Scientist: The target is an HTH LuxR-type domain-containing protein from an unclassified Mesorhizobium: MPSPTILTRLFDLSPAEARLAAALASGDSLGVAATNANITYRTASTYLGRIFDKTGTHHQAQLVALLKGAYVPVAPSKGE

The starting antibody Fv, numbered sequentially along each chain, is: VH: DVQLQESGPSLVKPSQTLSLTCSVTGDSLADDSLSWIRKFPGNRLEYMGYVHNPEDKDYNPSLKSRISITRDTSKNQYYLDLNSVTTEDTATYYCANDSDDYWGQGTLVTVSA VL: DIVLTQSPATLSVTPGNSVSLSCRASQSVGRQLHWYQQKSHESPRLLIKYARLLESGIPSRFRGRGRGTRFRLSINSVETEDFGMYFCQQSNDDSTTFGGGTKLEIK

Modelled complex:
Amino acid sequence: MPSPTILTRLFDLSPAEARLAAALASGDSLGVAATNANITYRTASTYLGRIFDKTGTHHQAQLVALLKGAYVPVAPSKGE
Amino acid sequence: DVQLQESGPSLVKPSQTLSLTCSVTGDSLADDSLSWIRKFPGNRLEYMGYVHNPEDKDYNPSLKSRISITRDTSKNQYYLDLNSVTTEDTATYYCANDSDDYWGQGTLVTVSA
Amino acid sequence: DIVLTQSPATLSVTPGNSVSLSCRASQSVGRQLHWYQQKSHESPRLLIKYARLLESGIPSRFRGRGRGTRFRLSINSVETEDFGMYFCQQSNDDSTTFGGGTKLEIK
Repeated sequence: MPSPTILTRLFDLSPAEARLAAALASGDSLGVAATNANITYRTASTYLGRIFDKTGTHHQAQLVALLKGAYVPVAPSKGE
Repeated sequence: DVQLQESGPSLVKPSQTLSLTCSVTGDSLADDSLSWIRKFPGNRLEYMGYVHNPEDKDYNPSLKSRISITRDTSKNQYYLDLNSVTTEDTATYYCANDSDDYWGQGTLVTVSA
Repeated sequence: DIVLTQSPATLSVTPGNSVSLSCRASQSVGRQLHWYQQKSHESPRLLIKYARLLESGIPSRFRGRGRGTRFRLSINSVETEDFGMYFCQQSNDDSTTFGGGTKLEIK
């Protein structure tokens, strides 16, 4: 599991975005991740949208696979 | 699968409080956000607000003075209270969760003398 | 408040043809723009989250595009089951708002 510091550098995620991404990759739901990070659900949802944009992923399963480091990252398609 | 069902009165008099319950069956949404949305005659949708936990809720600013959204996780139920209703609050009311797109069937509430 | 303007209000199409529905935001919402379908006597159904993420079970003929203030929902080869209302929703700020909707109807 990549650390938040590695995620920040790899995908230009903010520290908060990287922490959320790591929590989702460990199996947390968005609500659980929001509670554990002491942020609102609305804030967590906003961060998730930014994570999708910055990682170039377009499917939640693809994001999780990318963050677990078990697969080669799939570059985003602009035509998506 | 998860199912949501709205329940409550179908007719409410002006100036009273509209109280609705969203009952969840099949699984728990305790870790998720639950929203209330209403559809007016003429097909306009209005987002009313959400509750995630007692300290993580937010309301549409136009309703903030008279709305309350709460939950009872032990009963798998969520509640909407809308105070001081007028005929303009006549609408079909839906509860929905955001992460898995479960919606109730909706309940029509008419506000009339 | 962020205002979402959907156009056209009504779109008439013959099944088999393709359409594109527009949603414009009064200020940037990034990719925090979602699309819902509502058929007669049904609850709204989420089609697309975060501008372009197709929800599970939604046919691939639906496609979302856009970011910032201009968004489109495309339906390639409209089927009879696709007729109904389409709403965009934003959730990027302190509020969540819906657009006024586009009615997709048979020509």

How does it sit?

Colleague: Every structure and binding effect here, however plausible, is computed rather than measured. VH gathers around target Tyr41 and Arg42, with help from VL CDR-L3. The rest of the VL contacts follow the target helix from Ser45 to Asp53 and reach His58 beyond it.

Scientist: In the first trial, which way does VH D56E+D58E shift predicted affinity?

Colleague: Sharply downward. In CDR-H2, Asp56 packs against target Thr40 and hydrogen-bonds to the Tyr41 backbone, while Asp58 forms a salt bridge with Arg42. The variant has no reliable pose. Glutamate keeps the charge but is longer, so reach may matter here.

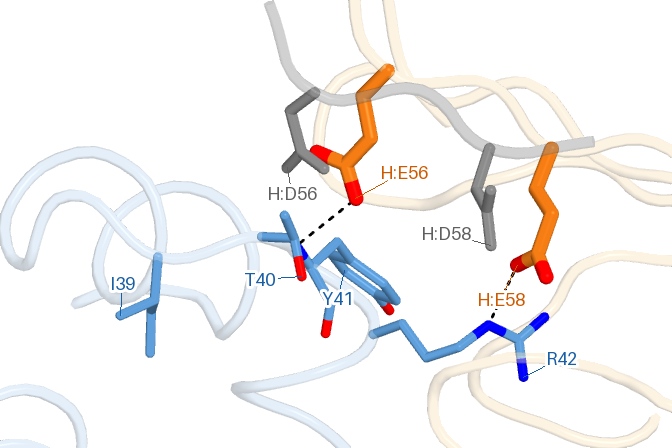
VH D56E+D58E near target Thr40, Tyr41 and Arg42, with old side chains gray, new ones orange and target residues blue. Throughout, dashed lines are the polar contacts of just the one model drawn; the text goes by what most predictions agree on, which may be fewer bonds.

Scientist: True or false: VL R31H+Y50I costs predicted binding.

Colleague: True, and heavily. Arg31 pairs with target Asp53, while Tyr50 hydrogen-bonds to Ser45 and lies against Leu48, Gly49 and Phe52. The new pose is uncertain, but histidine is mostly neutral, and isoleucine has neither ring nor hydroxyl.

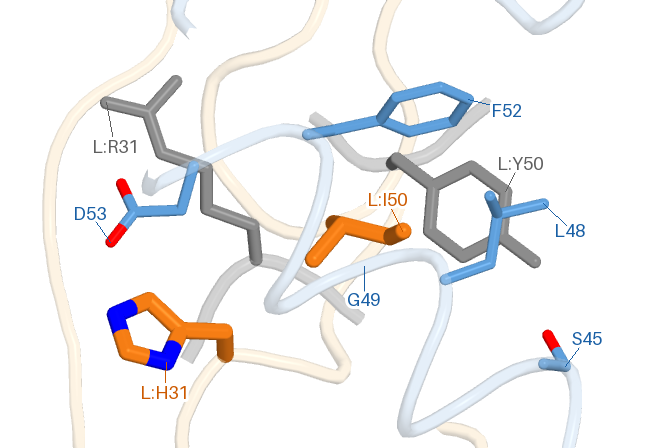
VL R31H+Y50I beside target Ser45, Leu48, Gly49, Phe52 and Asp53.

Scientist: Would the modelled hold be firmer with VL L53K+S91E+T96D?

Colleague: No, less firm. Leu53 rests on target Phe52 and His58, Ser91 grazes Arg42 and Thr46, and Thr96 hydrogen-bonds to Arg42. No dependable placement emerges. Lysine may suit that aromatic patch poorly, and acids near Arg42 evidently don't guarantee a gain.

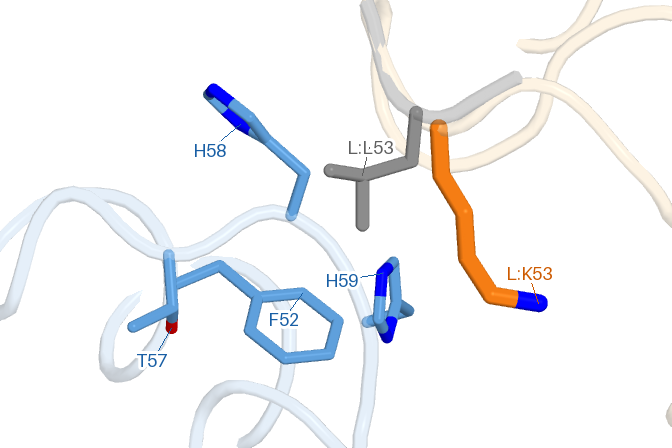
VL L53K near target Phe52, Thr57 and His58.

Scientist: What does VH S33K with VL Y50V+S95Q do to predicted affinity?

Colleague: It lowers it, and leaves the pose unresolved. VH Ser33 touches target Tyr41, where lysine might be too bulky. VL Ser95 makes a backbone hydrogen bond with Arg42, and valine cannot reproduce VL Tyr50's broad helix contact.

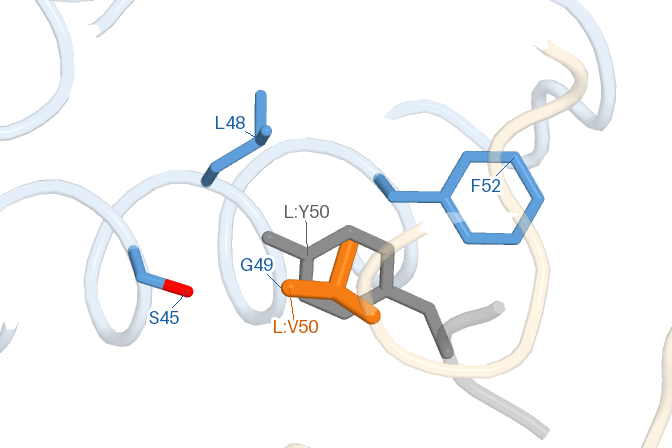
VL Y50V beside target Ser45, Leu48, Gly49 and Phe52.

Scientist: Which is predicted to bind more tightly, VH D56N+D58N with VL Y50F, or the parent sequence?

Colleague: The parent sequence, by far. The variant cannot be placed confidently. Shapes hardly change, but it loses two charges, including the one paired with target Arg42, and the tyrosine hydroxyl available to Ser45. Any of these might matter.

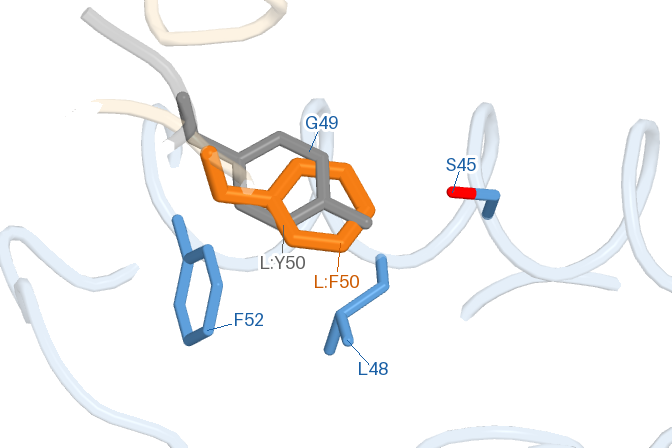
VL Y50F with target Ser45, Leu48, Gly49 and Phe52.

Scientist: Is predicted binding gained or reduced with VH H52Q and VL T96N?

Colleague: Greatly reduced. VH His52 packs against target Gly31 and Tyr41 and hydrogen-bonds to the Gly31 backbone; VL Thr96 bonds to Arg42. Both replacements remain polar, so shape may be the problem, though no trustworthy pose confirms it.

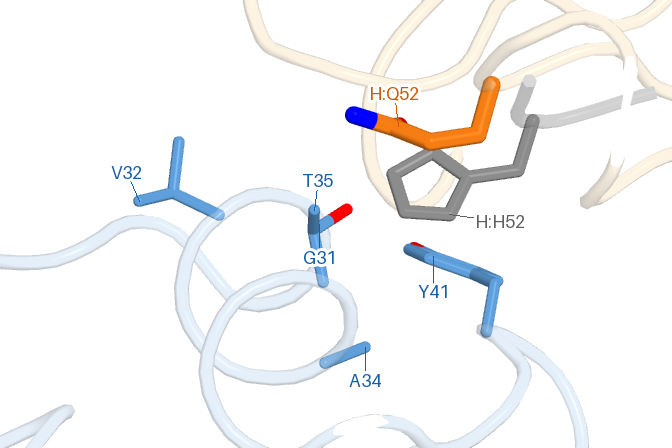
VH H52Q near target Gly31, Val32 and Tyr41.

Scientist: Predict the direction for VH Y50I+D56F with VL R52K.

Colleague: Affinity likely drops steeply, with no settled pose. VH Tyr50 contacts target Tyr41 and Arg42, bonding to the latter's backbone, and VL Arg52 leans on His58. Losing that tyrosine and Asp56's polar side chain plausibly disrupts the fit around Tyr41.

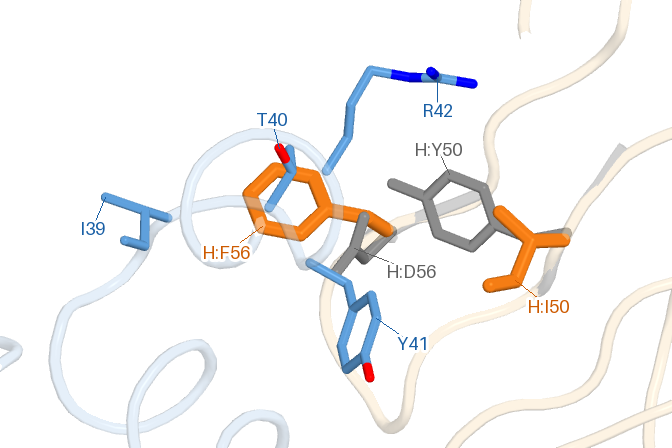
VH Y50I+D56F, laid onto the earlier design's pose, near target Thr40, Tyr41 and Arg42.

Scientist: True or false: VH D98S with VL R31G+S95I weakens predicted binding.

Colleague: False; it is roughly retained. VH Ser98 touches target Tyr41 as aspartate did. VL loses Arg31's salt bridge to Asp53 and the Ser95 and Thr96 bonds to Arg42, while Gln32 gains one to the Thr46 backbone. Those lost contacts seem dispensable in this combination, perhaps partly because VL framework Arg67 also pairs with Asp53.

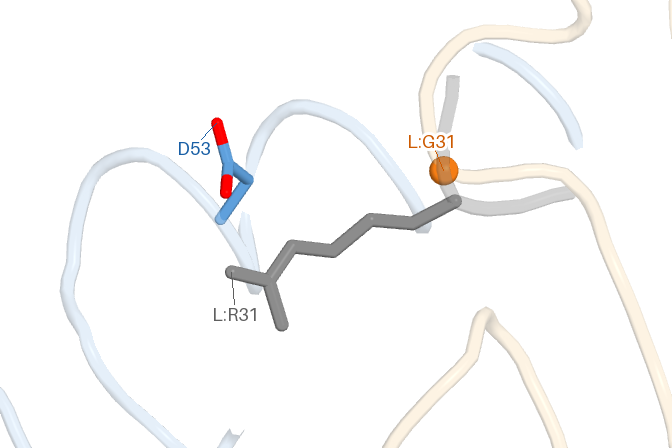
VL R31G beside target Asp53.

Scientist: Would VH Y50R with VL R52I give a firmer predicted hold?

Colleague: No, a looser one, with an uncertain pose. Arginine replaces the VH ring lying against target Tyr41 and Arg42, and might repel Arg42. Isoleucine also shortens the VL side chain that touches His58.

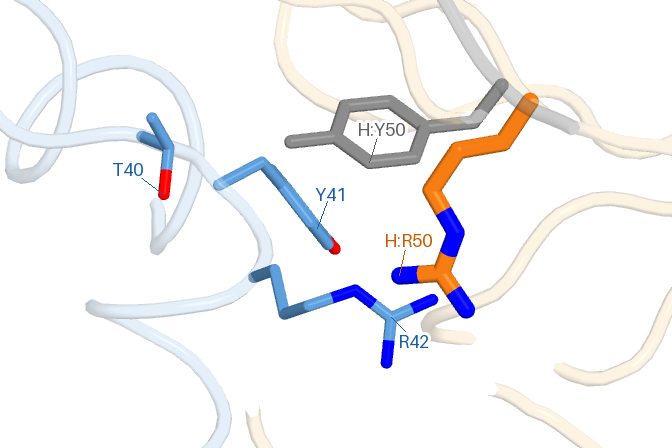
VH Y50R near target Thr40, Tyr41 and Arg42.

Scientist: What does VH S33A+D98Y with VL D93E do to modelled affinity?

Colleague: It raises it greatly, and this becomes the parent sequence. VL Asp93 only brushed target Arg42; the longer Glu93 packs on Thr46 and forms a salt bridge with Arg50. VH Ala33 still touches Tyr41, Tyr98 in CDR-H3 covers Tyr41 and Ser45, and Ser99 gains a hydrogen bond to Tyr41. VH His52 loses its Gly31 bond, and VL Tyr50 its Leu48 contact. Added aromatic surface and the new charge pair probably outweigh that, though the mutations share the credit.

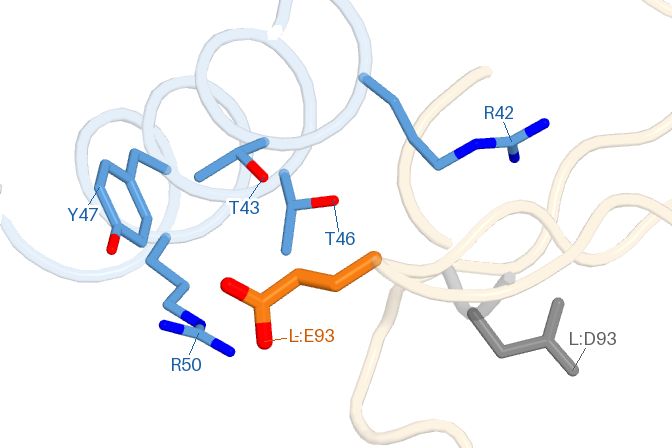
VL D93E among target Arg42, Thr46 and Arg50.

Scientist: Compare VH D32G plus VL L53I with that parent sequence. Which is tighter in the predictions?

Colleague: The variant, which is carried forward. VH Asp32 hydrogen-bonded to target Tyr41, whereas glycine scarcely meets it. VL Ile53 keeps leucine's contacts with Phe52 and His58. Meanwhile VH Tyr98 gains packing on Arg42, and VL Glu93 a backbone bond with Thr46, so the benefit may come from neighbouring loops settling.

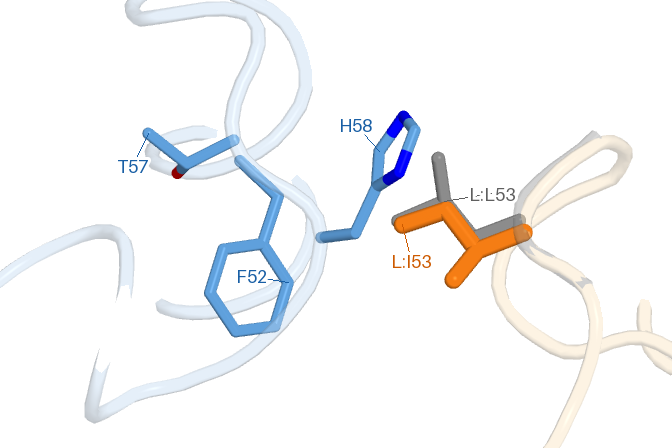
VL L53I beside target Phe52, Thr57 and His58.

Scientist: Is predicted binding gained or reduced with VH D101E and VL N92T?

Colleague: Neither, so the parent sequence stays. VH position 101 makes no lasting target contact either way. VL Thr92 keeps asparagine's backbone bond with target Arg42, while Glu93 trades its Thr46 bond for packing on Thr43.

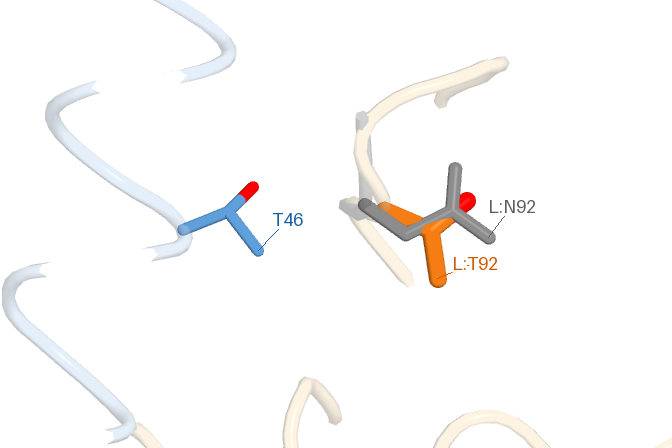
VL N92T near target Thr46.

Scientist: Which way does VL V29I+R52Y+L54R move affinity?

Colleague: It likely stays level. Positions 29 and 54 remain off the interface. Arg52, which in this parent sequence pairs with target Asp53, gives way to a tyrosine against His58, and Glu93 picks up Thr43. The new packing may offset the lost salt bridge.

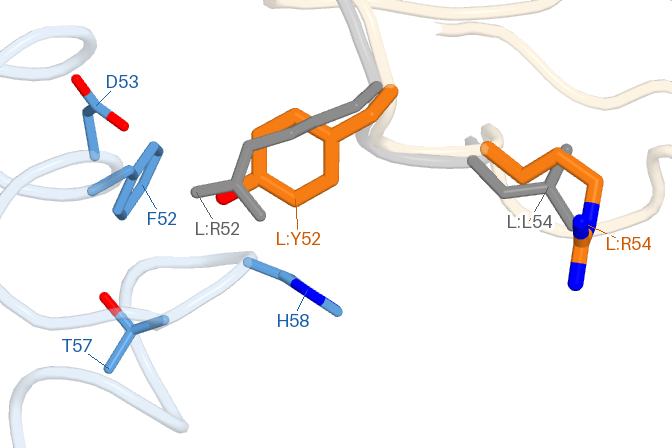
VL R52Y+L54R with target Phe52, Asp53 and His58.

Scientist: True or false: VH D31F+D58A with VL D94W loses predicted binding.

Colleague: True. VH Asp31 packed on target Gly31 and Val32, but phenylalanine merely skims Tyr41, and Ala58 gives up the Arg42 salt bridge. VL Trp94 gains a backbone bond with Arg42, yet Asn92 and Ser95 lose theirs, and Glu93 loses its Thr46 bond. The network around Arg42 appears to loosen.

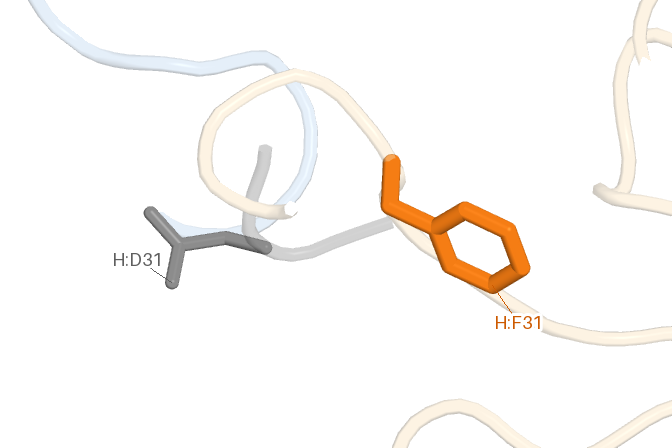
VH D31F, with the old binder laid onto the new pose and no target residue close enough to draw.

Scientist: Would VH H52L+D56S with VL E93T hold more firmly in the model?

Colleague: No, far less firmly, and without a credible pose. VH loses the histidine ring against target Gly31 and Tyr41, and the aspartate beside Thr40. Threonine at VL 93 is short and neutral, so it cannot form the Arg50 salt bridge.

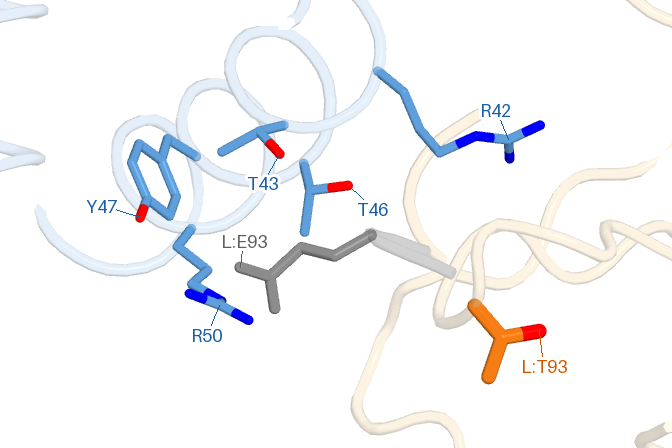
VL E93T, laid onto the earlier design's pose, near target Arg42, Thr46 and Arg50.

Scientist: What does VH L29I with VL N92T do to predicted affinity?

Colleague: Nothing meaningful. VH position 29 has no steady target contact with either residue. VL Thr92 again keeps the Arg42 bond, and Glu93 makes the same trade. A bond through the binder's backbone plausibly tolerates this side-chain swap.

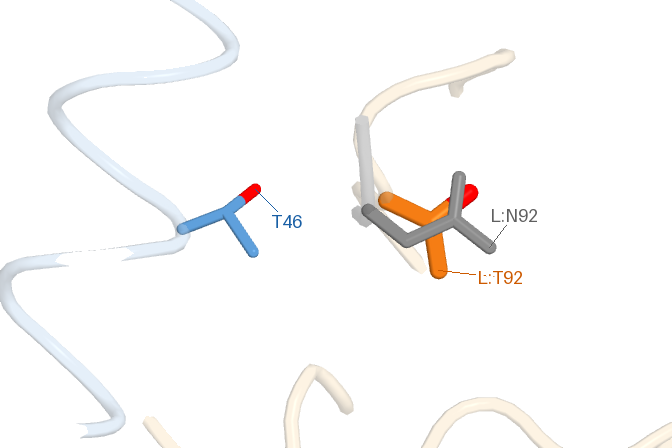
VL N92T beside target Thr46.

Scientist: Which is predicted to be tighter, VH D31T+Y98R or the parent sequence?

Colleague: The parent sequence, by a wide margin. Thr31 only brushes target Ser29 and Val32, and Arg98 abandons tyrosine's packing on Tyr41 and Arg42, perhaps repelled by Arg42. VL Glu93 also loses its Thr46 contacts. Gains by VH Tyr50 on Tyr41 and His52 on Gly31 apparently don't compensate.

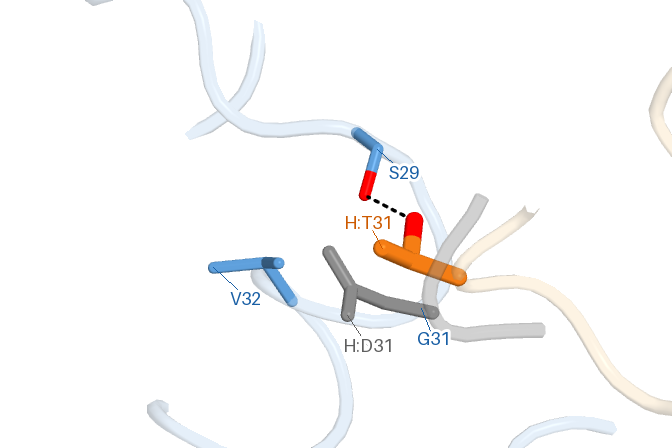
VH D31T near target Ser29, Gly31 and Val32.

Scientist: So which design is best overall?

Colleague: The one carrying VH D32G+S33A+D98Y and VL L53I+D93E. It is predicted to bind far better than the start, with moderate confidence in its interface: VH: DVQLQESGPSLVKPSQTLSLTCSVTGDSLADGALSWIRKFPGNRLEYMGYVHNPEDKDYNPSLKSRISITRDTSKNQYYLDLNSVTTEDTATYYCANYSDDYWGQGTLVTVSA VL: DIVLTQSPATLSVTPGNSVSLSCRASQSVGRQLHWYQQKSHESPRLLIKYARILESGIPSRFRGRGRGTRFRLSINSVETEDFGMYFCQQSNEDSTTFGGGTKLEIK

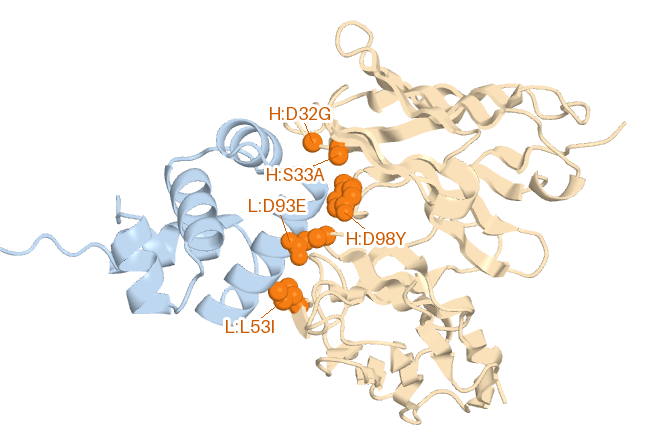
The final complex, target pale blue and binder pale orange, with side chains that differ from the start as orange spheres.

Scientist: What does this target want from a binder?

Colleague: The predictions favor enclosing target Tyr41 and Arg42, using tyrosines at VH 50 and 98, histidine at 52, small residues at 32 and 33, and aspartates at 56 and 58. Along the helix they favor VL Tyr50 against Ser45 and Phe52, a glutamate at VL 93 reaching Arg50, and a hydrophobic residue at VL 53 against Phe52 and His58. Individual salt bridges to Asp53 look more negotiable.

They disfavor arginine at VH 50 or 98, near target Arg42, and every variant replacing either Tyr50 or VH Asp31, His52, Asp56 or Asp58 fares worse, even with conservative swaps. Since mutations always come in groups, each of these preferences remains an inference.